# Tuning a nanobody against a plasmid stabilization protein

The target is a plasmid stabilization protein from Gammaproteobacteria. Its site combines a helical face of tyrosines and aliphatic side chains with neighboring loops rich in arginine.

Target sequence: MSYSFHPAAEAELLESVGYYESRVAGLGGTLIREFETLARLISDAPRAWQVELTPDIRKAPLQRFPLSIIYREQTGNVQILAIAHERRRPQYWLNRFHKS

Starting nanobody: QVQLQESGGGLVQAGGSLRLSCTTSGFTLRNSILSWFRQAPGEEREFVGAIPWGVDVTDYADSVKGRFTISRDNAKNTFYLQMNSLKTEDTAVYYCAKEDPPYDGDGFKAEIYWGQGTQVTVSS

Folding the sequences together gives this model.
């Protein structure tokens, strides 16, 4: 199945990529590659990761960055709600899943 | 708490080599950026090079490329600066640093944690 971004989640990814690339050349590219790999795994098996908010919002952590993909499964699609830094307030993205 | 301690500084002749160590203690957050900086007397602190923890990507200032190499030993919580082909202009206090990435203003922002510095003196 495919995935899509909530606009705020896409903004969070791009901000993180920009930060890491500005600090170490090539590090933003590494983040993009790890994100794409995890997003594909999520799209293939959307119920493989732990539920973050019942019933259907889940969290998949990146391995090499302090970020997690917050997502929900929709009909035929995975919606990415946030690229959440692990130090952010839990569930700061709550207002995103009420908007399609 | 994060603490950083440099060692390995000293006096060396131009053309020589020196290896600095930075030992860290406390938690190291996944994907923190580890860096070396230097400061000559009367100058601003200058970037030397960086290595992210857990990723094999490095970056160096143009003035040191090809002469300096950063490496790390995760088991010892230590990272290194190997300095080869030293020049008198490399004379400075060298600092190691750990940068935690920023987040969206909900608590901590990006911070740089500094070591106390180690003197490197290159004589002609």
């Amino acid at each position: 199945m495919s995935y899509s971004f909530h606009p705020a989640a896409e903004a969070e990814l791009l901000e993180s990529v920009g930060y890491y690339e500005s600090r170490v050349a090539g590090l933003g590219g590494t983040l993009i590659r790890e994100f794409e790999t995890l997003a594909r795994l999520i799209s293939d098996a959307p119920r493989a990761w732990q539920v973050e908010l019942t019933p259907d919002i889940r969290k998949a952590p990146l391995q090499r960055f302090p970020l997690s993909i917050i997502y929900r499964e929709q009909t035929g699609n995975v919606q990415i709600l946030a690229i959440a830094h692990e130090r952010r307030r839990p569930q700061y993205w709550l207002n995103r899943f009420h908007k399609s | 708490q994060v603490q950083l301690q440099e060692s390995g500084g000293g006096l060396v002749q131009a053309g020589g080599s020196l290896r600095l160590s930075c030992t860290t203690s406390g938690f190291t957050l996944r994907n923190s950026i580890l860096s070396w900086f230097r400061q000559a007397p009367g100058e601003e602190r200058e970037f030397v090079g960086a290595i992210p923890w857990g990723v094999d990507v490095t970056d160096y200032a143009d003035s040191v490329k090809g002469r300096f190499t950063i490496s790390r030993d995760n088991a010892k919580n230590t990272f290194y600066l190997q300095m080869n082909s030293l020049k008198t202009e490399d004379t400075a206090v060298y600092y190691c640093a750990k940068e935690d990435p920023p987040y969206d203003g909900d608590g901590f922002k990006a911070e740089i944690y500094w070591g106390q510095g180690t003197q490197v003196t290159v004589s002609s």

The nanobody's binding loops, CDR1 to CDR3, meet three target stretches: Tyr19 to Leu27, Gln63 to Pro66, and His85 to Arg88. Numbering runs sequentially along each chain, with no antibody scheme.

Every structure and change in binding here is predicted, not measured. Each mutant is built from and compared with the best design so far, called the reference.

## 1. Arg30Leu, Asp59Ser and Tyr103Arg

Is predicted binding preserved, improved or reduced by these edits? Reduced.

In the reference, Arg30 forms a salt bridge with target Glu86, Asp59 touches target Val24, and Tyr103 lies against target His85, Arg87 and Arg88. The mutant cannot be placed reliably. An arginine among arginines may be repelled, but no edit is isolated.

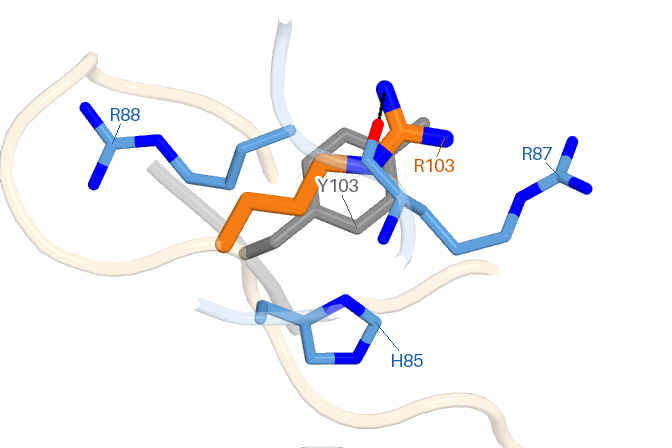
Tyr103Arg, with the old side chain gray, the new one orange, and target His85, Arg87 and Arg88 blue. Only one of the repeated predictions is pictured each time, with dashes for its possible hydrogen bonds; a bond that most other predictions lack is treated as absent in the text.

## 2. Arg30His, Asn31Tyr and Pro52Val

Does this mutant lose affinity? Yes, it is predicted to.

The edits replace Arg30 and Asn31, both hydrogen-bonded to the target backbone, along with the proline resting on target Val24 and Leu27. The resulting complex is too uncertain to show which change matters.

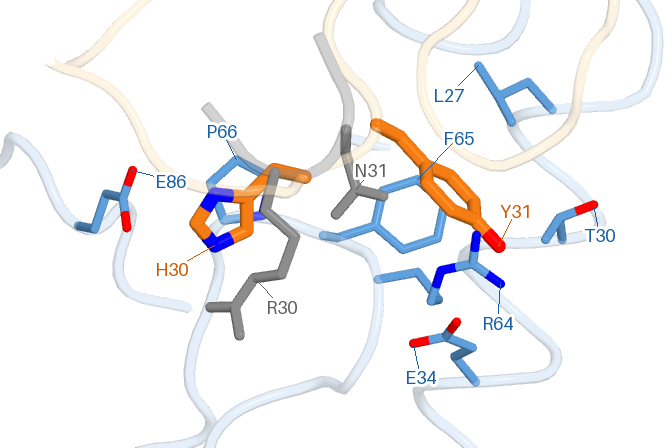
Asn31Tyr and Arg30His near target Arg64, Phe65, Pro66 and Glu86.

## 3. Val55Tyr, Pro102Tyr and Tyr103Leu

True or false: this mutant binds less well than the reference. False; predicted binding is about equal.

Tyr55 gives up target Leu27 but reaches Thr30 and Phe65 and hydrogen-bonds to Glu34. Tyr102 takes over target His85 and Arg87, while Leu103 meets target Glu12, Glu15 and His85. Gains and losses may cancel, and the reference stays.

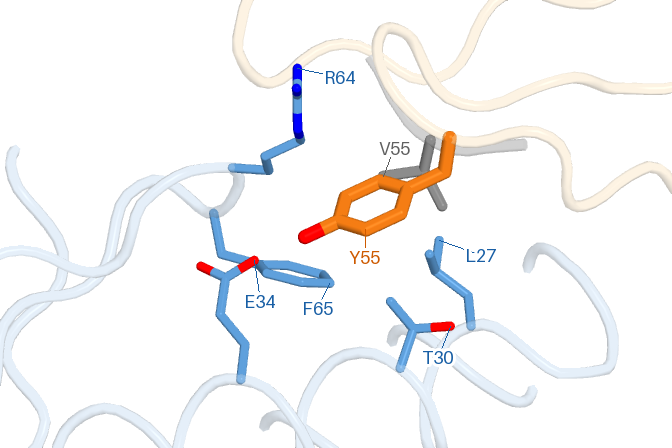
Val55Tyr among target Leu27, Thr30, Glu34, Arg64 and Phe65.

## 4. Ile33Tyr, Ala50Tyr and Pro102Phe

Is binding tighter, looser or the same? Looser, by prediction.

Ile33 normally fits against target Tyr19, Tyr20 and Arg23, Ala50 grazes target Val24, and Pro102 leans on target Tyr19. Three added aromatic rings could crowd this face, though no dependable structure confirms it.

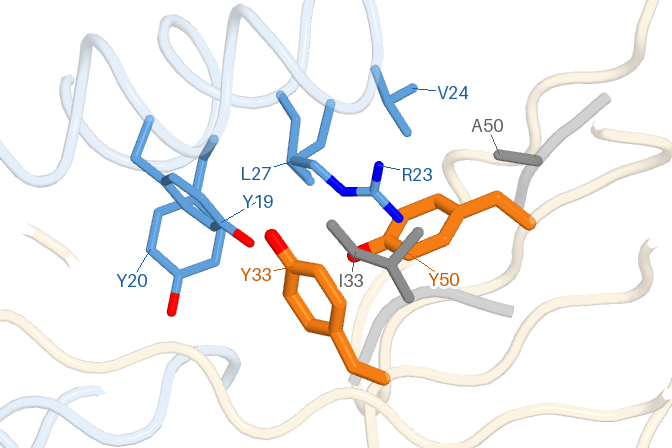
Ile33Tyr and Ala50Tyr beside target Tyr19, Tyr20, Arg23 and Val24.

## 5. Val55Trp

Would you expect Val55Trp to help the binder engage? No, it is predicted to hinder engagement.

Valine sits against target Leu27 and Arg64, and with tryptophan the binder finds no convincing position. Since a mutant containing Tyr55 holds its own, the larger indole may exceed the room available.

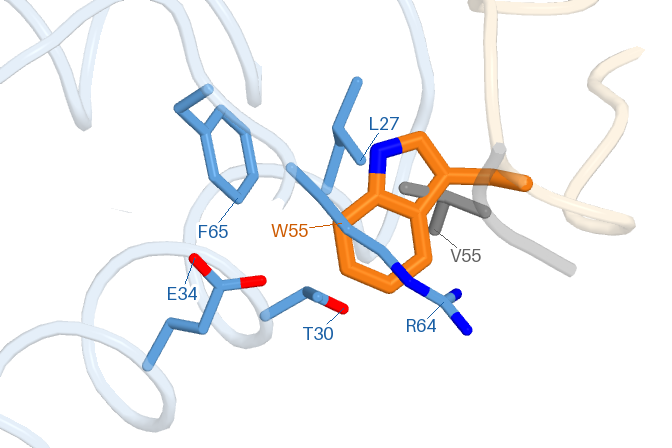
Val55Trp with target Leu27, Thr30, Glu34, Arg64 and Phe65.

## 6. Arg30Lys

Does Arg30Lys preserve, improve or reduce binding? Predicted binding is preserved.

Arginine bonds to target Glu86 and the backbone of Gln63, whereas lysine has no lasting partner. Those bonds seem dispensable, at least when a long, positive side chain remains. The reference keeps arginine.

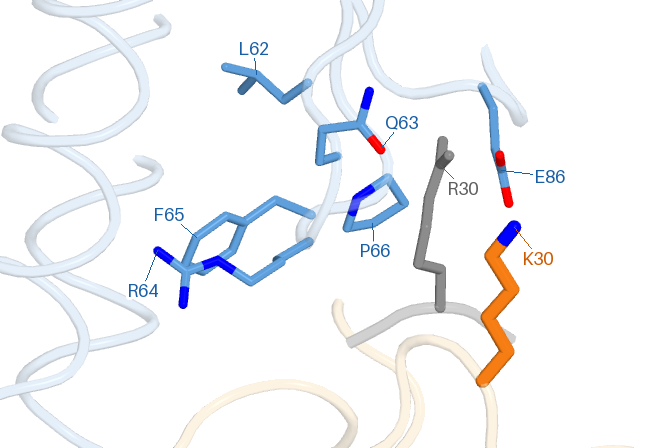
Arg30Lys near target Gln63, Phe65 and Glu86.

## 7. Arg30Lys, Val57Pro and Phe108Leu

Does this combination lose affinity? Yes, computed affinity falls.

Val57 covers target Val24 and Gly26, while Phe108 makes no consistent contact. Lys30 is tolerated alone, so suspicion falls on the other edits. Proline might distort CDR2, but the mutant's placement is too doubtful to tell.

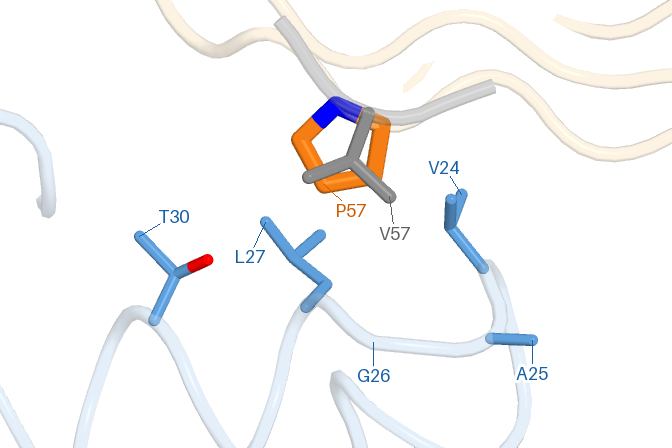
Val57Pro beside target Val24, Gly26 and Leu27.

## 8. Asp104Tyr

True or false: with Asp104Tyr, binding falls short of the reference. False; it is modelled as about the same.

The salt bridge to target Arg88 gives way to a hydrogen bond from the binder's backbone, and the ring meets target Glu12 and Glu15. It looks like an even trade and is not carried forward.

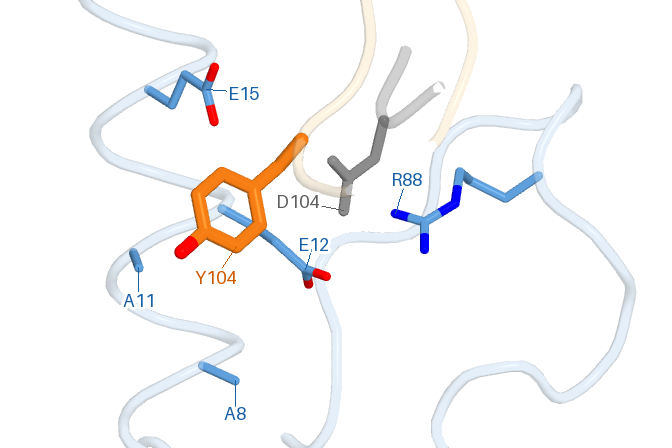
Asp104Tyr with target Glu12, Glu15 and Arg88.

## 9. Val55Ala

What is the verdict on Val55Ala: tighter, looser or the same? About the same, in the prediction.

Alanine only brushes target Leu27, Thr30 and Arg64, and binder Tyr103 loses its packing against target Arg88. This reference appears able to spare those contacts, but valine stays.

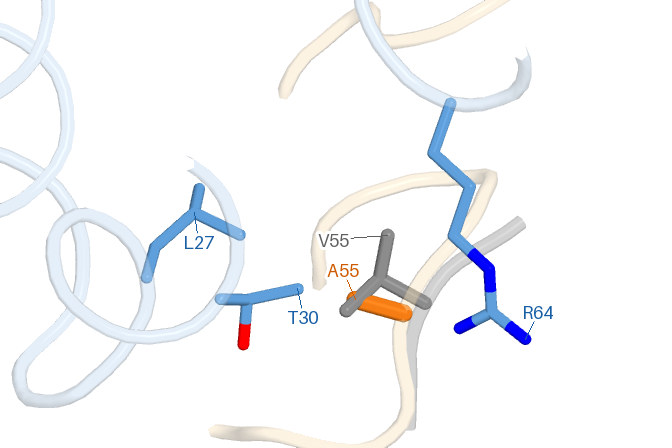
Val55Ala facing target Leu27, Thr30 and Arg64.

## 10. Pro101Val

Should Pro101Val help engagement? No, predicted engagement seems unaffected.

Valine keeps target Tyr19 but loses Tyr20. Nearby contacts shuffle: binder Phe108 gains target Ser16 and Tyr19, while binder Val57 and Asp59 leave target Val24. The edit is not kept.

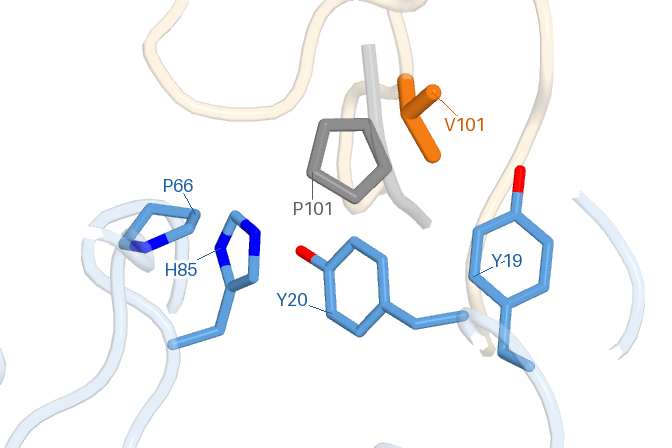
Pro101Val among target Tyr19, Tyr20, Pro66 and His85.

## 11. Asn31Asp, Pro52Ser and Glu99Tyr

Is binding preserved, improved or reduced here? The prediction is reduced binding.

Glu99 forms a salt bridge with target Arg23 and a hydrogen bond with Tyr19. Tyrosine removes that charge, while the other edits put a carboxylate near target Phe65 and a hydroxyl near Leu27. Any could hurt, and no clear binding mode emerges.

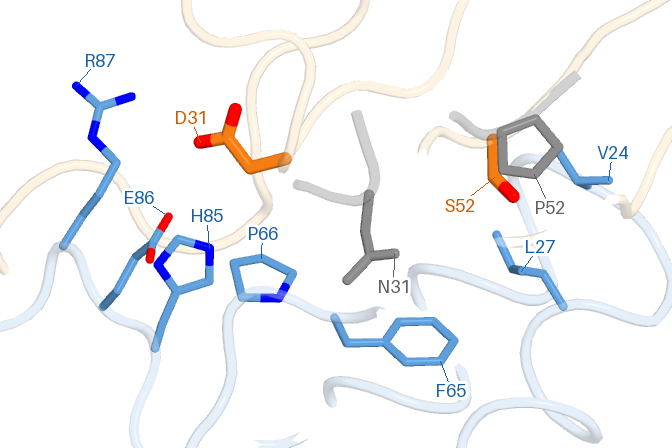
Asn31Asp and Pro52Ser near target Val24, Leu27, Phe65 and Pro66.

## 12. Arg30Thr

Does Arg30Thr cost affinity? Yes, a loss is predicted.

Arginine's bonds to target Gln63 and Glu86 go, and the complex becomes uncertain. Lysine also lacks those bonds yet is tolerated, so length or positive charge may be what matters.

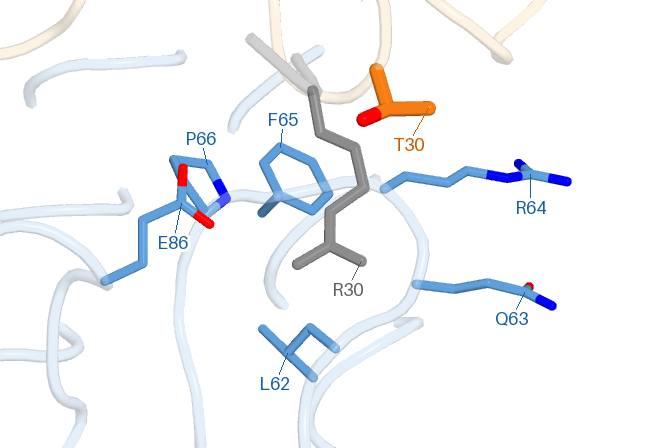
Arg30Thr near target Gln63, Phe65 and Glu86.

## 13. Pro52Asn

True or false: Pro52Asn leaves binding weaker than the reference's. True, it is expected to bind less well.

Proline offers a compact, nonpolar ring to target Val24 and Leu27. Asparagine is polar and more flexible, which plausibly suits this patch poorly, although its own contacts cannot be resolved.

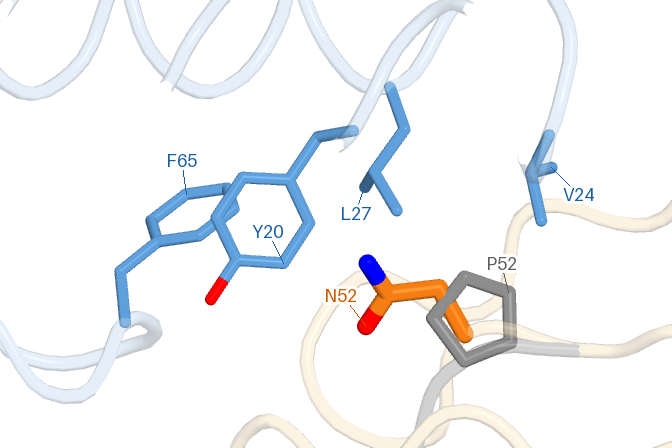
Pro52Asn laid onto the earlier design's pose, with target Tyr20, Val24, Leu27 and Phe65.

## 14. Gly54Ser

Tighter, looser or the same with Gly54Ser? Far tighter, by prediction, and this becomes the reference.

Both residues merely graze target Arg64, so direct contact does not explain the gain. Elsewhere, binder Arg30 adds hydrogen bonds to the backbone of target Leu62 and Phe65, while binder Asn31 and Ile33 lose some packing. Serine may help by making CDR2 less flexible.

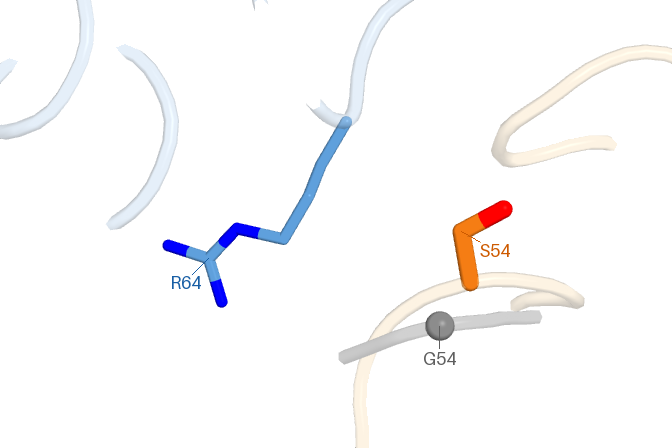
Gly54Ser beside target Arg64.

## 15. Asn31Tyr

Would you expect Asn31Tyr to help? Yes, predicted binding improves, and Tyr31 joins Ser54 in the reference.

Asn31 now touches target Phe65 and hydrogen-bonds to the backbone of Arg64. Tyrosine instead spreads across target Arg64, Phe65 and Pro66, apparently outweighing the loss of that bond and of binder Arg30's newly gained ones. The same edit appears in mutant 2, where its companions or the absence of Ser54 may mask its value.

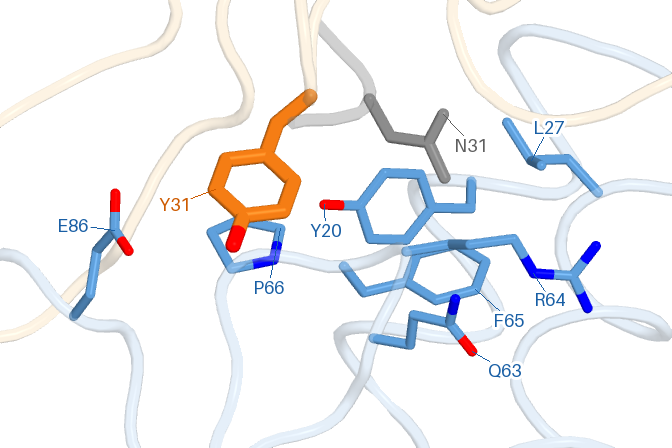
Asn31Tyr with target Arg64, Phe65 and Pro66.

## 16. Val57Ile, Pro102Ile and Phe108Leu

Do these edits preserve, improve or reduce binding? Predicted binding improves, and all three carry forward.

Ile57 adds target Gly26 to valine's contacts with Val24 and Leu27. Ile102 leaves target Tyr19. Leu108, replacing a ring that only skims target Arg87, settles on target Ser16 and Tyr19 and bonds through its backbone to Glu15. Fuller coverage of the helical face may explain the gain, but no single edit can claim it.

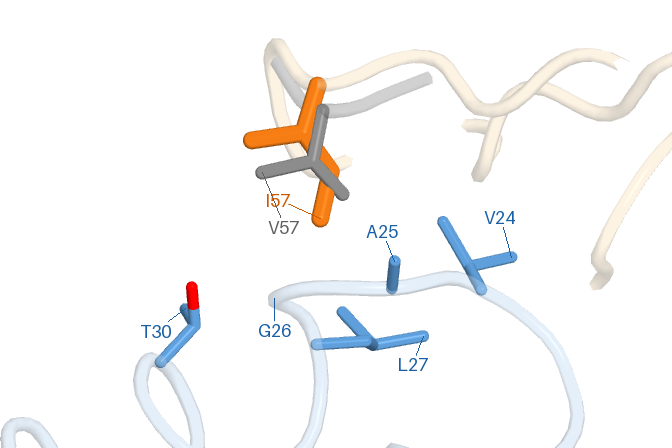
Val57Ile beside target Val24, Gly26 and Leu27.

## 17. Ile33Asn, Pro52Ser and Gly107Leu

Does this mutant lose affinity? Yes, the predicted loss is large.

Ile33 and Pro52 both cover target Val24 and Leu27, and making both polar probably undermines that hydrophobic seam. Leu107 also adds bulk near target Glu15. Without a trustworthy structure, the causes remain open.

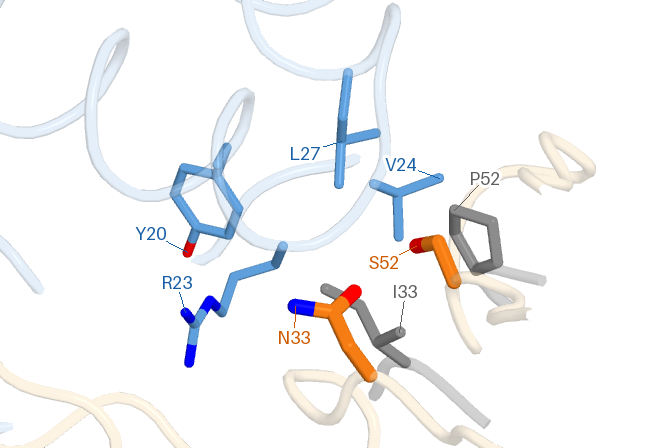
Ile33Asn and Pro52Ser with target Tyr20, Arg23, Val24 and Leu27.

## 18. Pro52Ala, Val55Ala and Gly107Thr

True or false: this mutant no longer binds as well as the reference. True, computed binding is weaker.

Ala52 keeps target Leu27 but loses Val24, and Ala55 hardly reaches target Leu27, Thr30 and Arg64. Thr107, like glycine, scarcely meets target Glu15. Thinner packing is a likely cause, despite a new salt bridge from binder Asp100 to target Arg87.

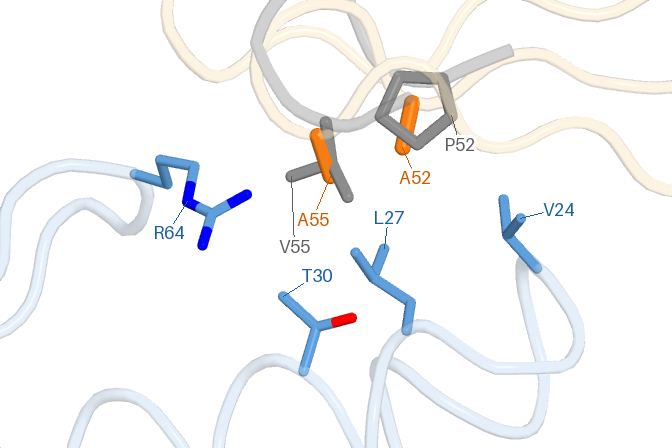
Val55Ala and Pro52Ala facing target Val24, Leu27, Thr30 and Arg64.

## 19. Val55Ala, Ile102Ala and Ile112Asp

What is the verdict: tighter, looser or the same? Far looser, in the prediction.

Ala55 again gives up close packing, and binder Ile57 loses target Val24 and Leu27. Ile102 and Ile112 have little target contact to lose, so their replacements may instead unsettle CDR3. With Val55Ala neutral in the starting design, the contacts do not fully explain so large a drop.

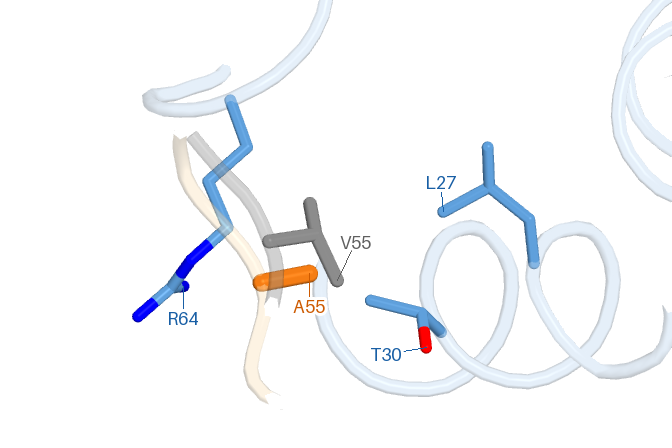
Val55Ala near target Leu27, Thr30 and Arg64.

## What this target wants from a binder

The best design is mutant 16, carrying Asn31Tyr, Gly54Ser, Val57Ile, Pro102Ile and Phe108Leu. It is predicted to bind far better than the start, with a confidently modelled interface.

Final sequence: QVQLQESGGGLVQAGGSLRLSCTTSGFTLRYSILSWFRQAPGEEREFVGAIPWSVDITDYADSVKGRFTISRDNAKNTFYLQMNSLKTEDTAVYYCAKEDPIYDGDGLKAEIYWGQGTQVTVSS

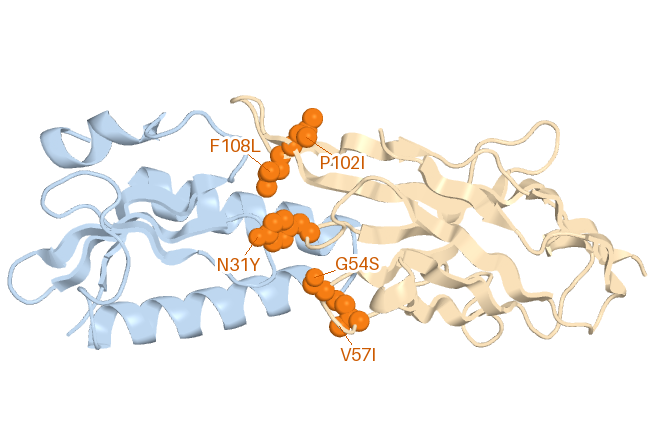
The final complex, with the target pale blue, the binder pale orange, and side chains that differ from the start as orange spheres.

The predictions favor moderately sized nonpolar side chains around target Val24 and Leu27, supplied by binder Ile33, Pro52, Val55 and Ile57. They also favor tyrosine at binder position 31, across target Arg64 to Pro66, and serine over glycine at 54. These are the only gains isolated by single edits.

Around that center, binder Glu99 pairs with target Arg23, Asp59 bonds to the backbone of target Ala25, Tyr103 meets target His85 and Arg88, and Pro101 and Leu108 cover target Tyr19. Binder position 30 seems to prefer a long, positive side chain, while 101 and 104 tolerate the substitutions tried.

On single-edit evidence, the predictions argue against threonine at binder position 30, asparagine at 52 and tryptophan at 55. Less directly, they discourage replacing Ile33 or Pro52, since every mutant that does so fares worse, and shrinking several nonpolar side chains at once.